The target is the bacterial citrate lyase acyl carrier protein.

Target sequence: MEIVQKAVAGTLESSDIMIRVSPSDELDIVINSTVEAQFGDEILKTVKEILSKLNIDKIKILIDDKGALDCVLRARLITALIRSTKDQTLWEKIQ

Starting nanobody, numbered sequentially along the chain: DVQLVESGGGLVQPGGSLRLSCAASESIFSDDDMAWYRQGPGEQRELVAVILEFGITAYADSVKGRFTISRDNAKNMVYLLMSNLRPEDTAVYYCNRLGGEPWGQGTQVTVSS

Predicted structure:
């Protein structure tokens, strides 16, 4: 699975999350949660779980969380990954 | 301006089913992430389901496995199929863009014997 282009999913609206992905030679995840700092660790755990399931270890991810539910985070991350890999089968692989 | 009209609510017995509909102006659906929300008596409005690009859907834990969100972009419609309804599903249901405002009037769903 290869990240071939920059992509974005989500918004900065209340209860949403914005996820930006780009190609990288290493795993680089930056999370900014302005709602509650303690949710950053939960978000990171979910992101790493999904990346592990998809065997992705070379990606840069920037996350701006505005209080998204876990299900919204997962949906937005998968959307960004589909856009960045151009592989729409990812949704089927993660279900 | 986008206008959203919810319909399909009603009174139903526990275990029953309803399909809610959301009609929107043409300008909203092909590129927008859409959602259903609900607000029960004395409660804050909560997210129920979302439908995103590529057919991606997600659900709140309280409705997962019972509710199905879908869309028909040709008709500018979003649907919520609710199955195995419970009294705690009683609420006014709203559709909107994910994180969006303003809100329509919603459609009342009442689950009672």
């Amino acid at each position: 699975m290869e990240i071939v282009q920059k992509a974005v999913a989500g918004t900065l609206e209340s209860s949403d999350i914005m996820i930006r992905v780009s190609p990288s030679d290493e795993l680089d995840i930056v999370i900014n949660s302005t709602v509650e700092a303690q949710f950053g660790d939960e978000i990171l755990k979910t992101v790493k779980e999904i990346l592990s399931k998809l065997n992705i270890d070379k990606i840069k991810i920037l996350i701006d969380d505005k209080g998204a539910l876990d299900c919204v985070l997962r949906a937005r991350l998968i959307t960004a990954l589909i856009r960045s890999t151009k592989d729409q089968t990812l949704w089927e692989k993660i279900q | 301006d986008v206008q959203l009209v919810e319909s399909g609510g009603g009174l139903v017995q526990p275990g029953g089913s309803l399909r809610l509909s959301c009609a929107a102006s043409e300008s909203i659906f092909s590129d927008d992430d859409m959602a259903w929300y609900r607000q029960g008596p004395g409660e804050q409005r909560e997210l129920v389901a979302v439908i995103l690009e590529f057919g991606i859907t997600a659900y709140a834990d309280s409705v997962k496995g019972r509710f199905t969100i879908s869309r028909d972009n040709a008709k500018n419609m979003v649907y919520l199929l609710m199955s195995n309804l419970r009294p705690e599903d009683t609420a006014v249901y709203y559709c909107n863009r994910l994180g969006g405002e303003p809100w329509g009037q919603g459609t009342q769903v009442t689950v009672s014997s």

Every structure and binding outcome described here is a computational prediction rather than a measurement.

## Variant 1: F29->L

The starting nanobody is the first baseline, and its CDR1 residue F29 has no stable contact with the target. With F29->L, predicted binding is essentially unchanged, so the baseline stays. Leucine makes no lasting contact either, which probably explains the indifference.

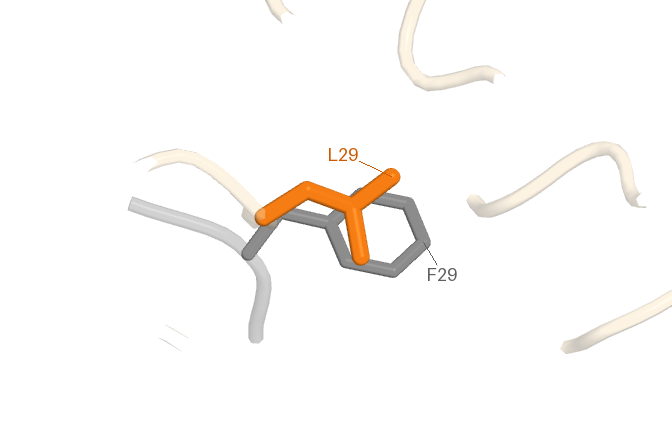
F29->L, with no target residue near enough to draw; close-ups show old side chains in gray, new ones in orange and target residues in blue. The close-ups each come from a single predicted structure, whose polar contacts are dashed; some don't hold up in repeat predictions, and the text doesn't count them.

## Variant 2: L98->A/G99->V

In CDR3, L98 grazes the target's D16, V72 and R76, and G99 grazes E13 and S14. The double mutation is computed to be unfavorable and is dropped. The nanobody shifts, A98 only brushes R76, and V99 finds no steady partner. Either mutation could be responsible.

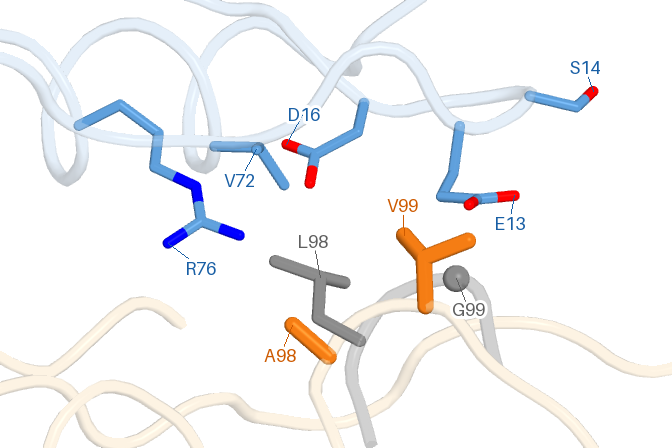
L98->A/G99->V with target residues E13, S14, D16, V72 and R76.

## Variant 3: G55->L

G55 in CDR2 makes glancing contact with the target's W91. The leucine variant performs about as well as the baseline in silico and is not kept. L55 also just skims W91, so the extra bulk appears to add nothing.

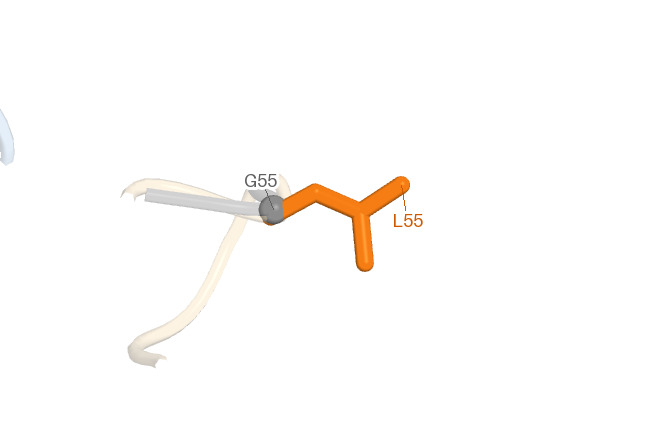
G55->L, with no target residue close enough to be drawn.

## Variant 4: L98->Y

L98 lies in loose contact with the target's D16, V72 and R76. The tyrosine variant is a better predicted binder and becomes the baseline. Y98 packs against D16 and V72 and hydrogen-bonds to the backbone of S15. A large ring with a polar tip plausibly suits this spot, where a polar target loop meets a helix.

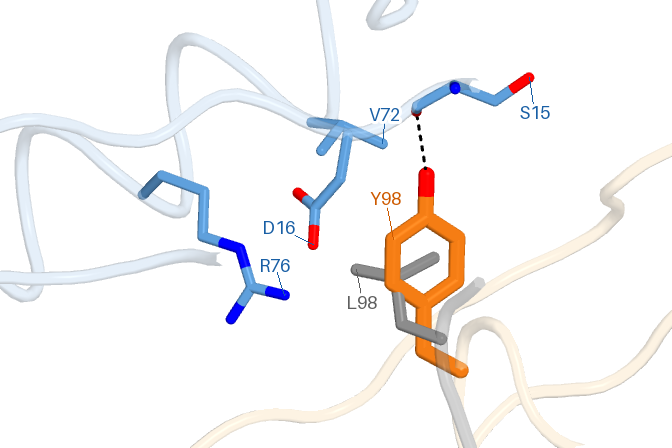
L98->Y with target residues S15, D16, V72 and R76.

## Variant 5: I56->V

I56 in CDR2 rests on a largely hydrophobic target patch formed by A75, I78, T79 and W91. Shortening it to valine is computed to be neutral, and the baseline keeps isoleucine. V56 loses T79 but holds the rest, while the nanobody's L52 gains contact with R76. A slightly smaller nonpolar side chain seems sufficient.

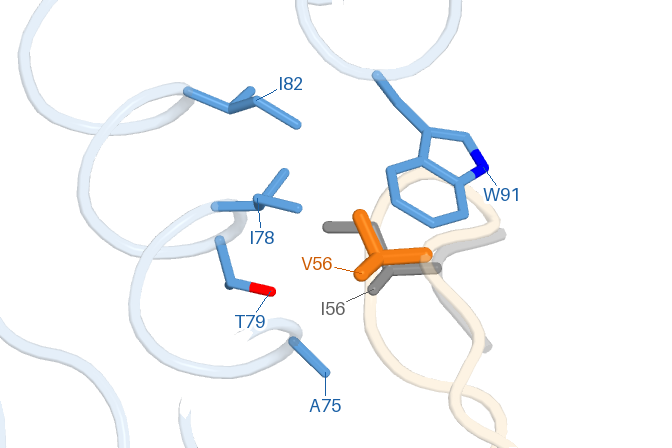
I56->V with target residues A75, I78, T79, I82 and W91.

## Variant 6: Y59->L

Y59 in CDR2 touches the target only lightly, at C71. The leucine variant underperforms in silico and is set aside. L59 brushes the target's L12 instead, and the nanobody's F54 loses its packing on T79. Such a marginal contact at position 59 does not readily explain the decline.

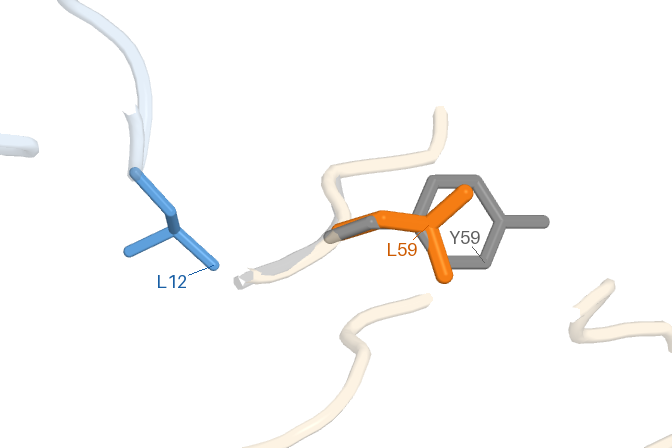
Y59->L near target residue L12, with the old binder laid onto the new pose.

## Variant 7: Y98->R

Y98 packs against the target's D16 and V72 and hydrogen-bonds to the S15 backbone. Arginine here gives a much poorer predicted binder, so tyrosine stays. R98 forms no stable contact, and a backbone hydrogen bond that the baseline's G55 makes to the target's W91 disappears. Despite the acidic D16 nearby, a flexible cation may be a poor substitute for a ring so close to the target's R76.

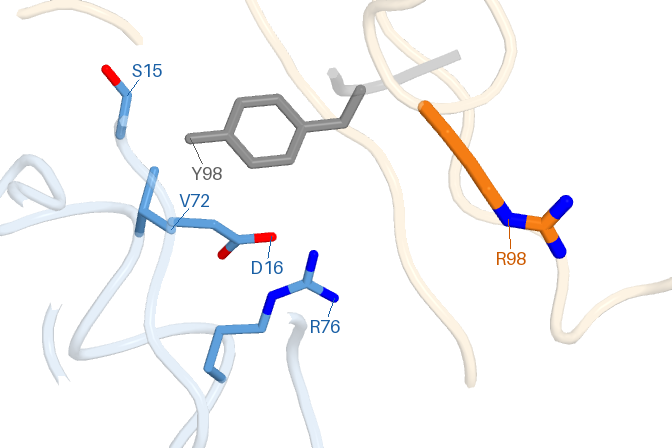
Y98->R with target residues S15, D16, V72 and R76.

## Variant 8: L52->T

L52 in CDR2 sits against A75 on a target helix. Mutation to threonine is computed to be strongly unfavorable and is rejected. No reliable binding arrangement emerges, so new contacts cannot be assigned. A shorter, more polar side chain probably fails to cover this nonpolar spot.

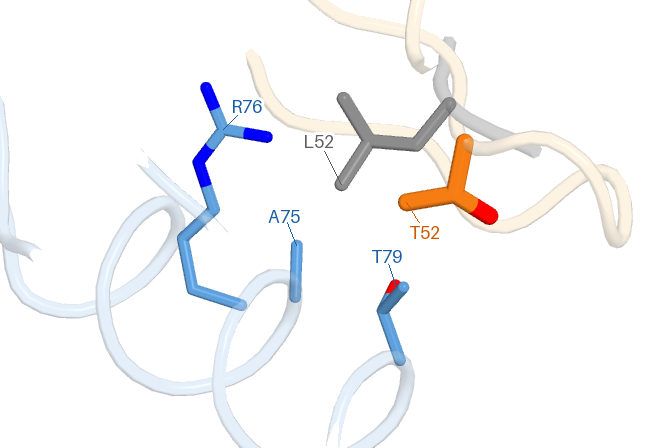
L52->T with target residues A75, R76 and T79.

## Variant 9: G55->V

The baseline's G55 hydrogen-bonds through its backbone to the target's W91. The valine variant underperforms badly in silico and is discarded. The model cannot place it on the target with confidence. Leucine was tolerated on the earlier baseline, so size alone is an unlikely cause; valine's branching next to the backbone may strain the loop.

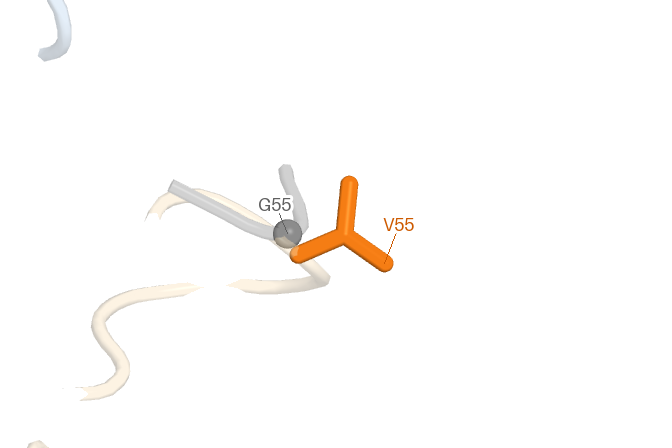
G55->V, with no target residue within drawing range.

## Variant 10: D33->F

D33 in CDR1 forms a salt bridge with the target's R76. With phenylalanine in its place, the nanobody is a far poorer predicted binder, and the baseline stands. F33 packs against V72 and R76 but cannot pair with the arginine's charge. The added packing apparently does not repay the lost salt bridge.

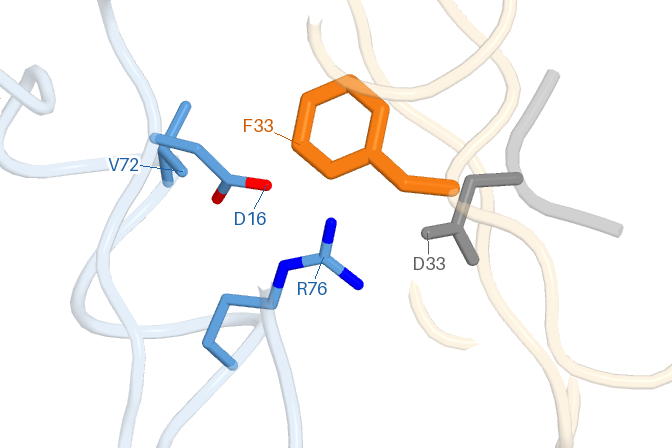
D33->F with target residues D16, V72 and R76.

## Variant 11: I56->Q

I56 covers the target's A75, I78, T79 and W91. Glutamine is computed to be highly unfavorable and is not adopted. The prediction settles on no dependable pose. Since valine was tolerated, the likely problem is a polar amide on a mostly hydrophobic patch.

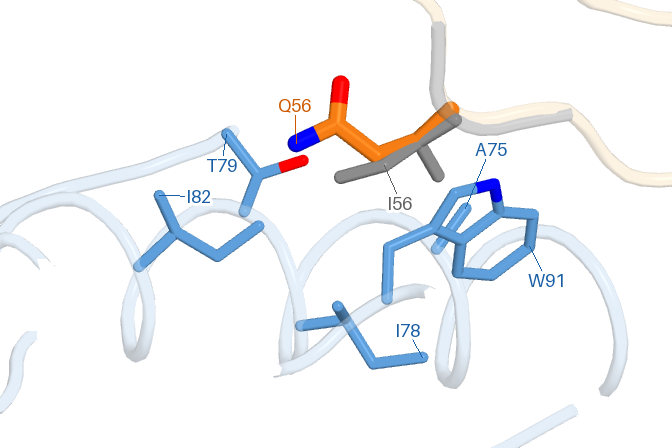
I56->Q with target residues A75, I78, T79, I82 and W91, the variant laid onto the earlier design's pose.

## Variant 12: G55->A/Y98->I

G55 hydrogen-bonds to the target's W91, while Y98 engages S15, D16 and V72. This pair of mutations underperforms in silico, and neither is kept. A55 merely grazes W91, and I98 retains only the packing on D16. Both positions lose a hydrogen bond, so the cost cannot be assigned to just one.

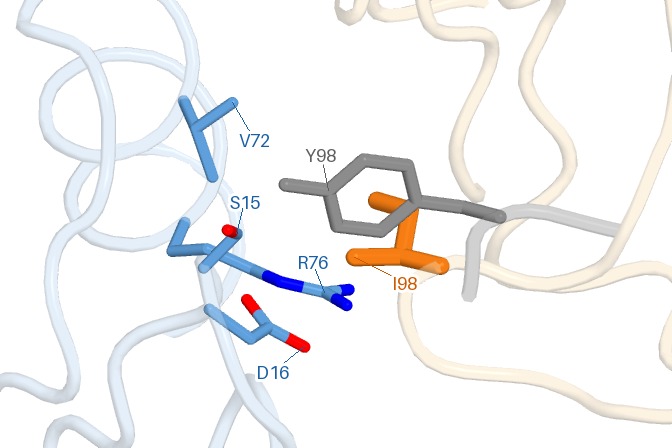
Y98->I with target residues S15, D16, V72 and R76.

## Variant 13: G99->H

In the current baseline, CDR3 residue G99 has no steady target contact. The histidine variant outperforms in silico and takes over as the baseline. H99 packs against the target's E13 and D16 and hydrogen-bonds to D16. The nanobody's Y98 now leans on R76, giving up its S15 bond and D16 packing, and framework residue L47 leaves the target's L69. A ring that can donate a hydrogen bond seems to suit this acidic loop well enough to outweigh those losses.

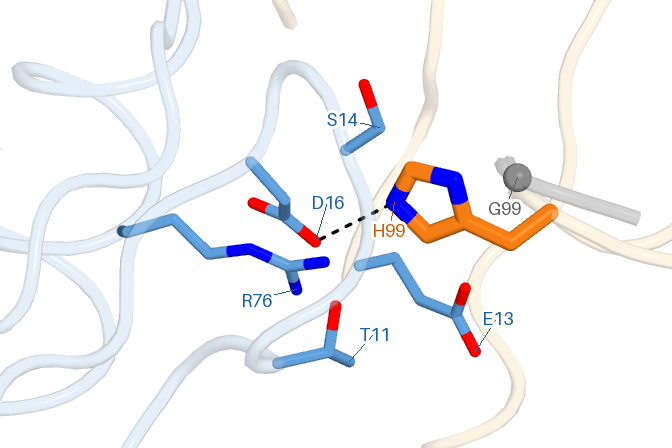
G99->H with target residues T11, E13, S14, D16 and R76.

## Variant 14: Y98->F/H99->Y

Y98 rests on the target's R76, and H99 engages E13 and D16. The double mutant is a poorer predicted binder and is not carried forward. F98 packs against V72 and R76, while Y99 contacts E13, S15 and D16, with hydrogen bonds to the backbone of S15 and D16. The nanobody's F54, however, loses T79. The CDR3 contacts do not explain the result, though they may come at the expense of the CDR2 fit.

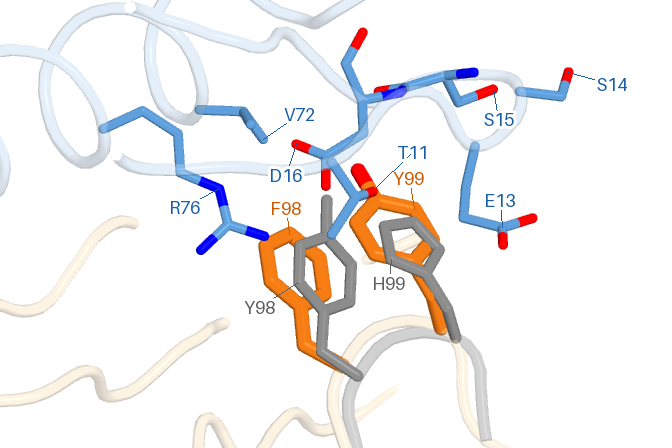
Y98->F/H99->Y with target residues T11, E13, S14, S15, D16, V72 and R76.

## Variant 15: Y98->S

The ring of Y98 packs against the target's R76. Serine is computed to be very unfavorable, so the baseline is retained. The nanobody moves, leaving S98 skimming the target's G10 and T11. Its D33 gains a salt bridge to R83, and Y37 and L47 reach E13 and S15, respectively, but the G55 and H99 hydrogen bonds and the packing of H99 on E13 are lost. The large ring probably helps hold the original orientation.

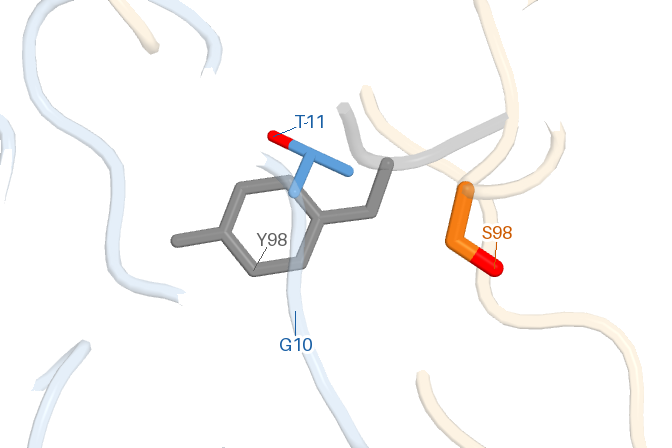
Y98->S near target residues G10 and T11, with the old binder laid onto the new pose.

## Variant 16: L52->A

In this baseline, L52 contacts the target's A75 and R76. The alanine variant underperforms by a wide margin in silico and is dropped. A52 has no lasting contact, and the binding position changes. Together with the threonine result, this suggests that the site needs leucine's nonpolar reach.

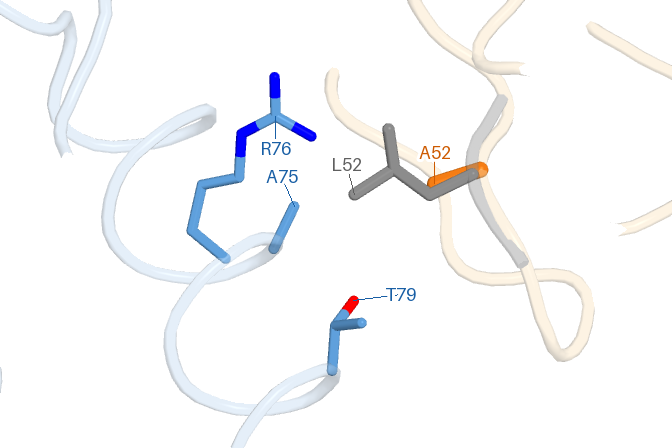
L52->A with target residues A75, R76 and T79.

## Variant 17: D33->E/I56->V

D33 pairs with the target's R76, and I56 lies on A75, I78, T79 and W91. The combination is a better predicted binder, and both mutations enter the baseline. E33 preserves the salt bridge, while V56 packs against only A75 and W91. Glutamate's extra length may ease the charge pairing. I56->V alone was neutral on an earlier baseline, but D33->E is never tested alone, so neither can take sole credit.

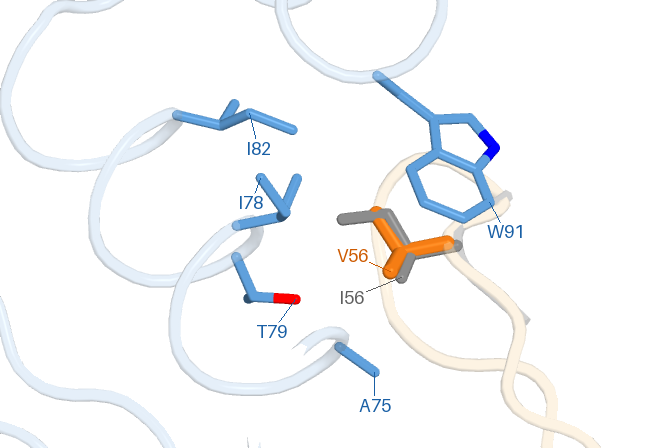
I56->V with target residues A75, I78, T79, I82 and W91.

## Variant 18: F54->A/T57->A

In CDR2, F54 packs against the target's T79, I82, R83 and Q88, while T57 grazes A75 and W91. The two alanines are computed to be unfavorable and are not kept. A54 only brushes I82, Q88 and W91, A57 keeps the same light contacts, and the nanobody's E53 picks up T79. Losing the aromatic packing is the likelier cause, although the mutations are not tested separately.

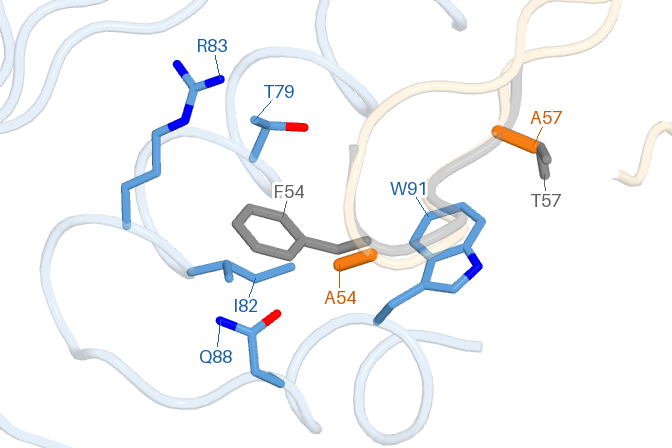
F54->A/T57->A with target residues T79, I82, R83, Q88 and W91.

## Final design

The best design overall is variant 17, which carries D33->E/I56->V/L98->Y/G99->H. It is a far better predicted binder than the starting nanobody, and its interface is modelled with confidence.

Final sequence: DVQLVESGGGLVQPGGSLRLSCAASESIFSDDEMAWYRQGPGEQRELVAVILEFGVTAYADSVKGRFTISRDNAKNMVYLLMSNLRPEDTAVYYCNRYHGEPWGQGTQVTVSS

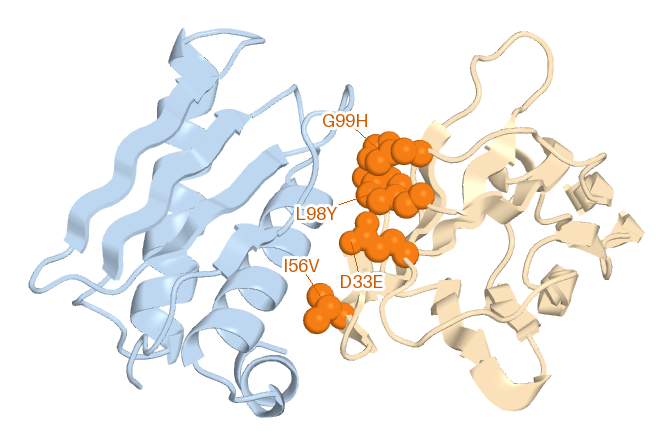
The final complex, with the target in pale blue, the binder in pale orange and side chains that differ from the start as orange spheres.

## What the target wants

The predictions favor a largely nonpolar CDR2 against the target's helical surface: leucine at 52 on A75, valine or isoleucine at 56 on A75 and W91, and probably an aromatic ring at 54 against T79, I82, R83 and Q88. Glycine at 55 supplies a backbone hydrogen bond to W91, and A58 rests on C71. Acidic nanobody residues meet the target's arginines, with position 33 pairing with R76 and E53 with R83. In CDR3, the models prefer tyrosine at 98 against R76 and histidine at 99 against the acidic E13 and D16.

They disfavor shortening L52, a polar side chain at 56, valine at 55, trading the acid at 33 for a hydrophobic ring, arginine or serine at 98, and leucine at 59. Added contacts are not enough when a key salt bridge or the CDR2 fit is lost along the way.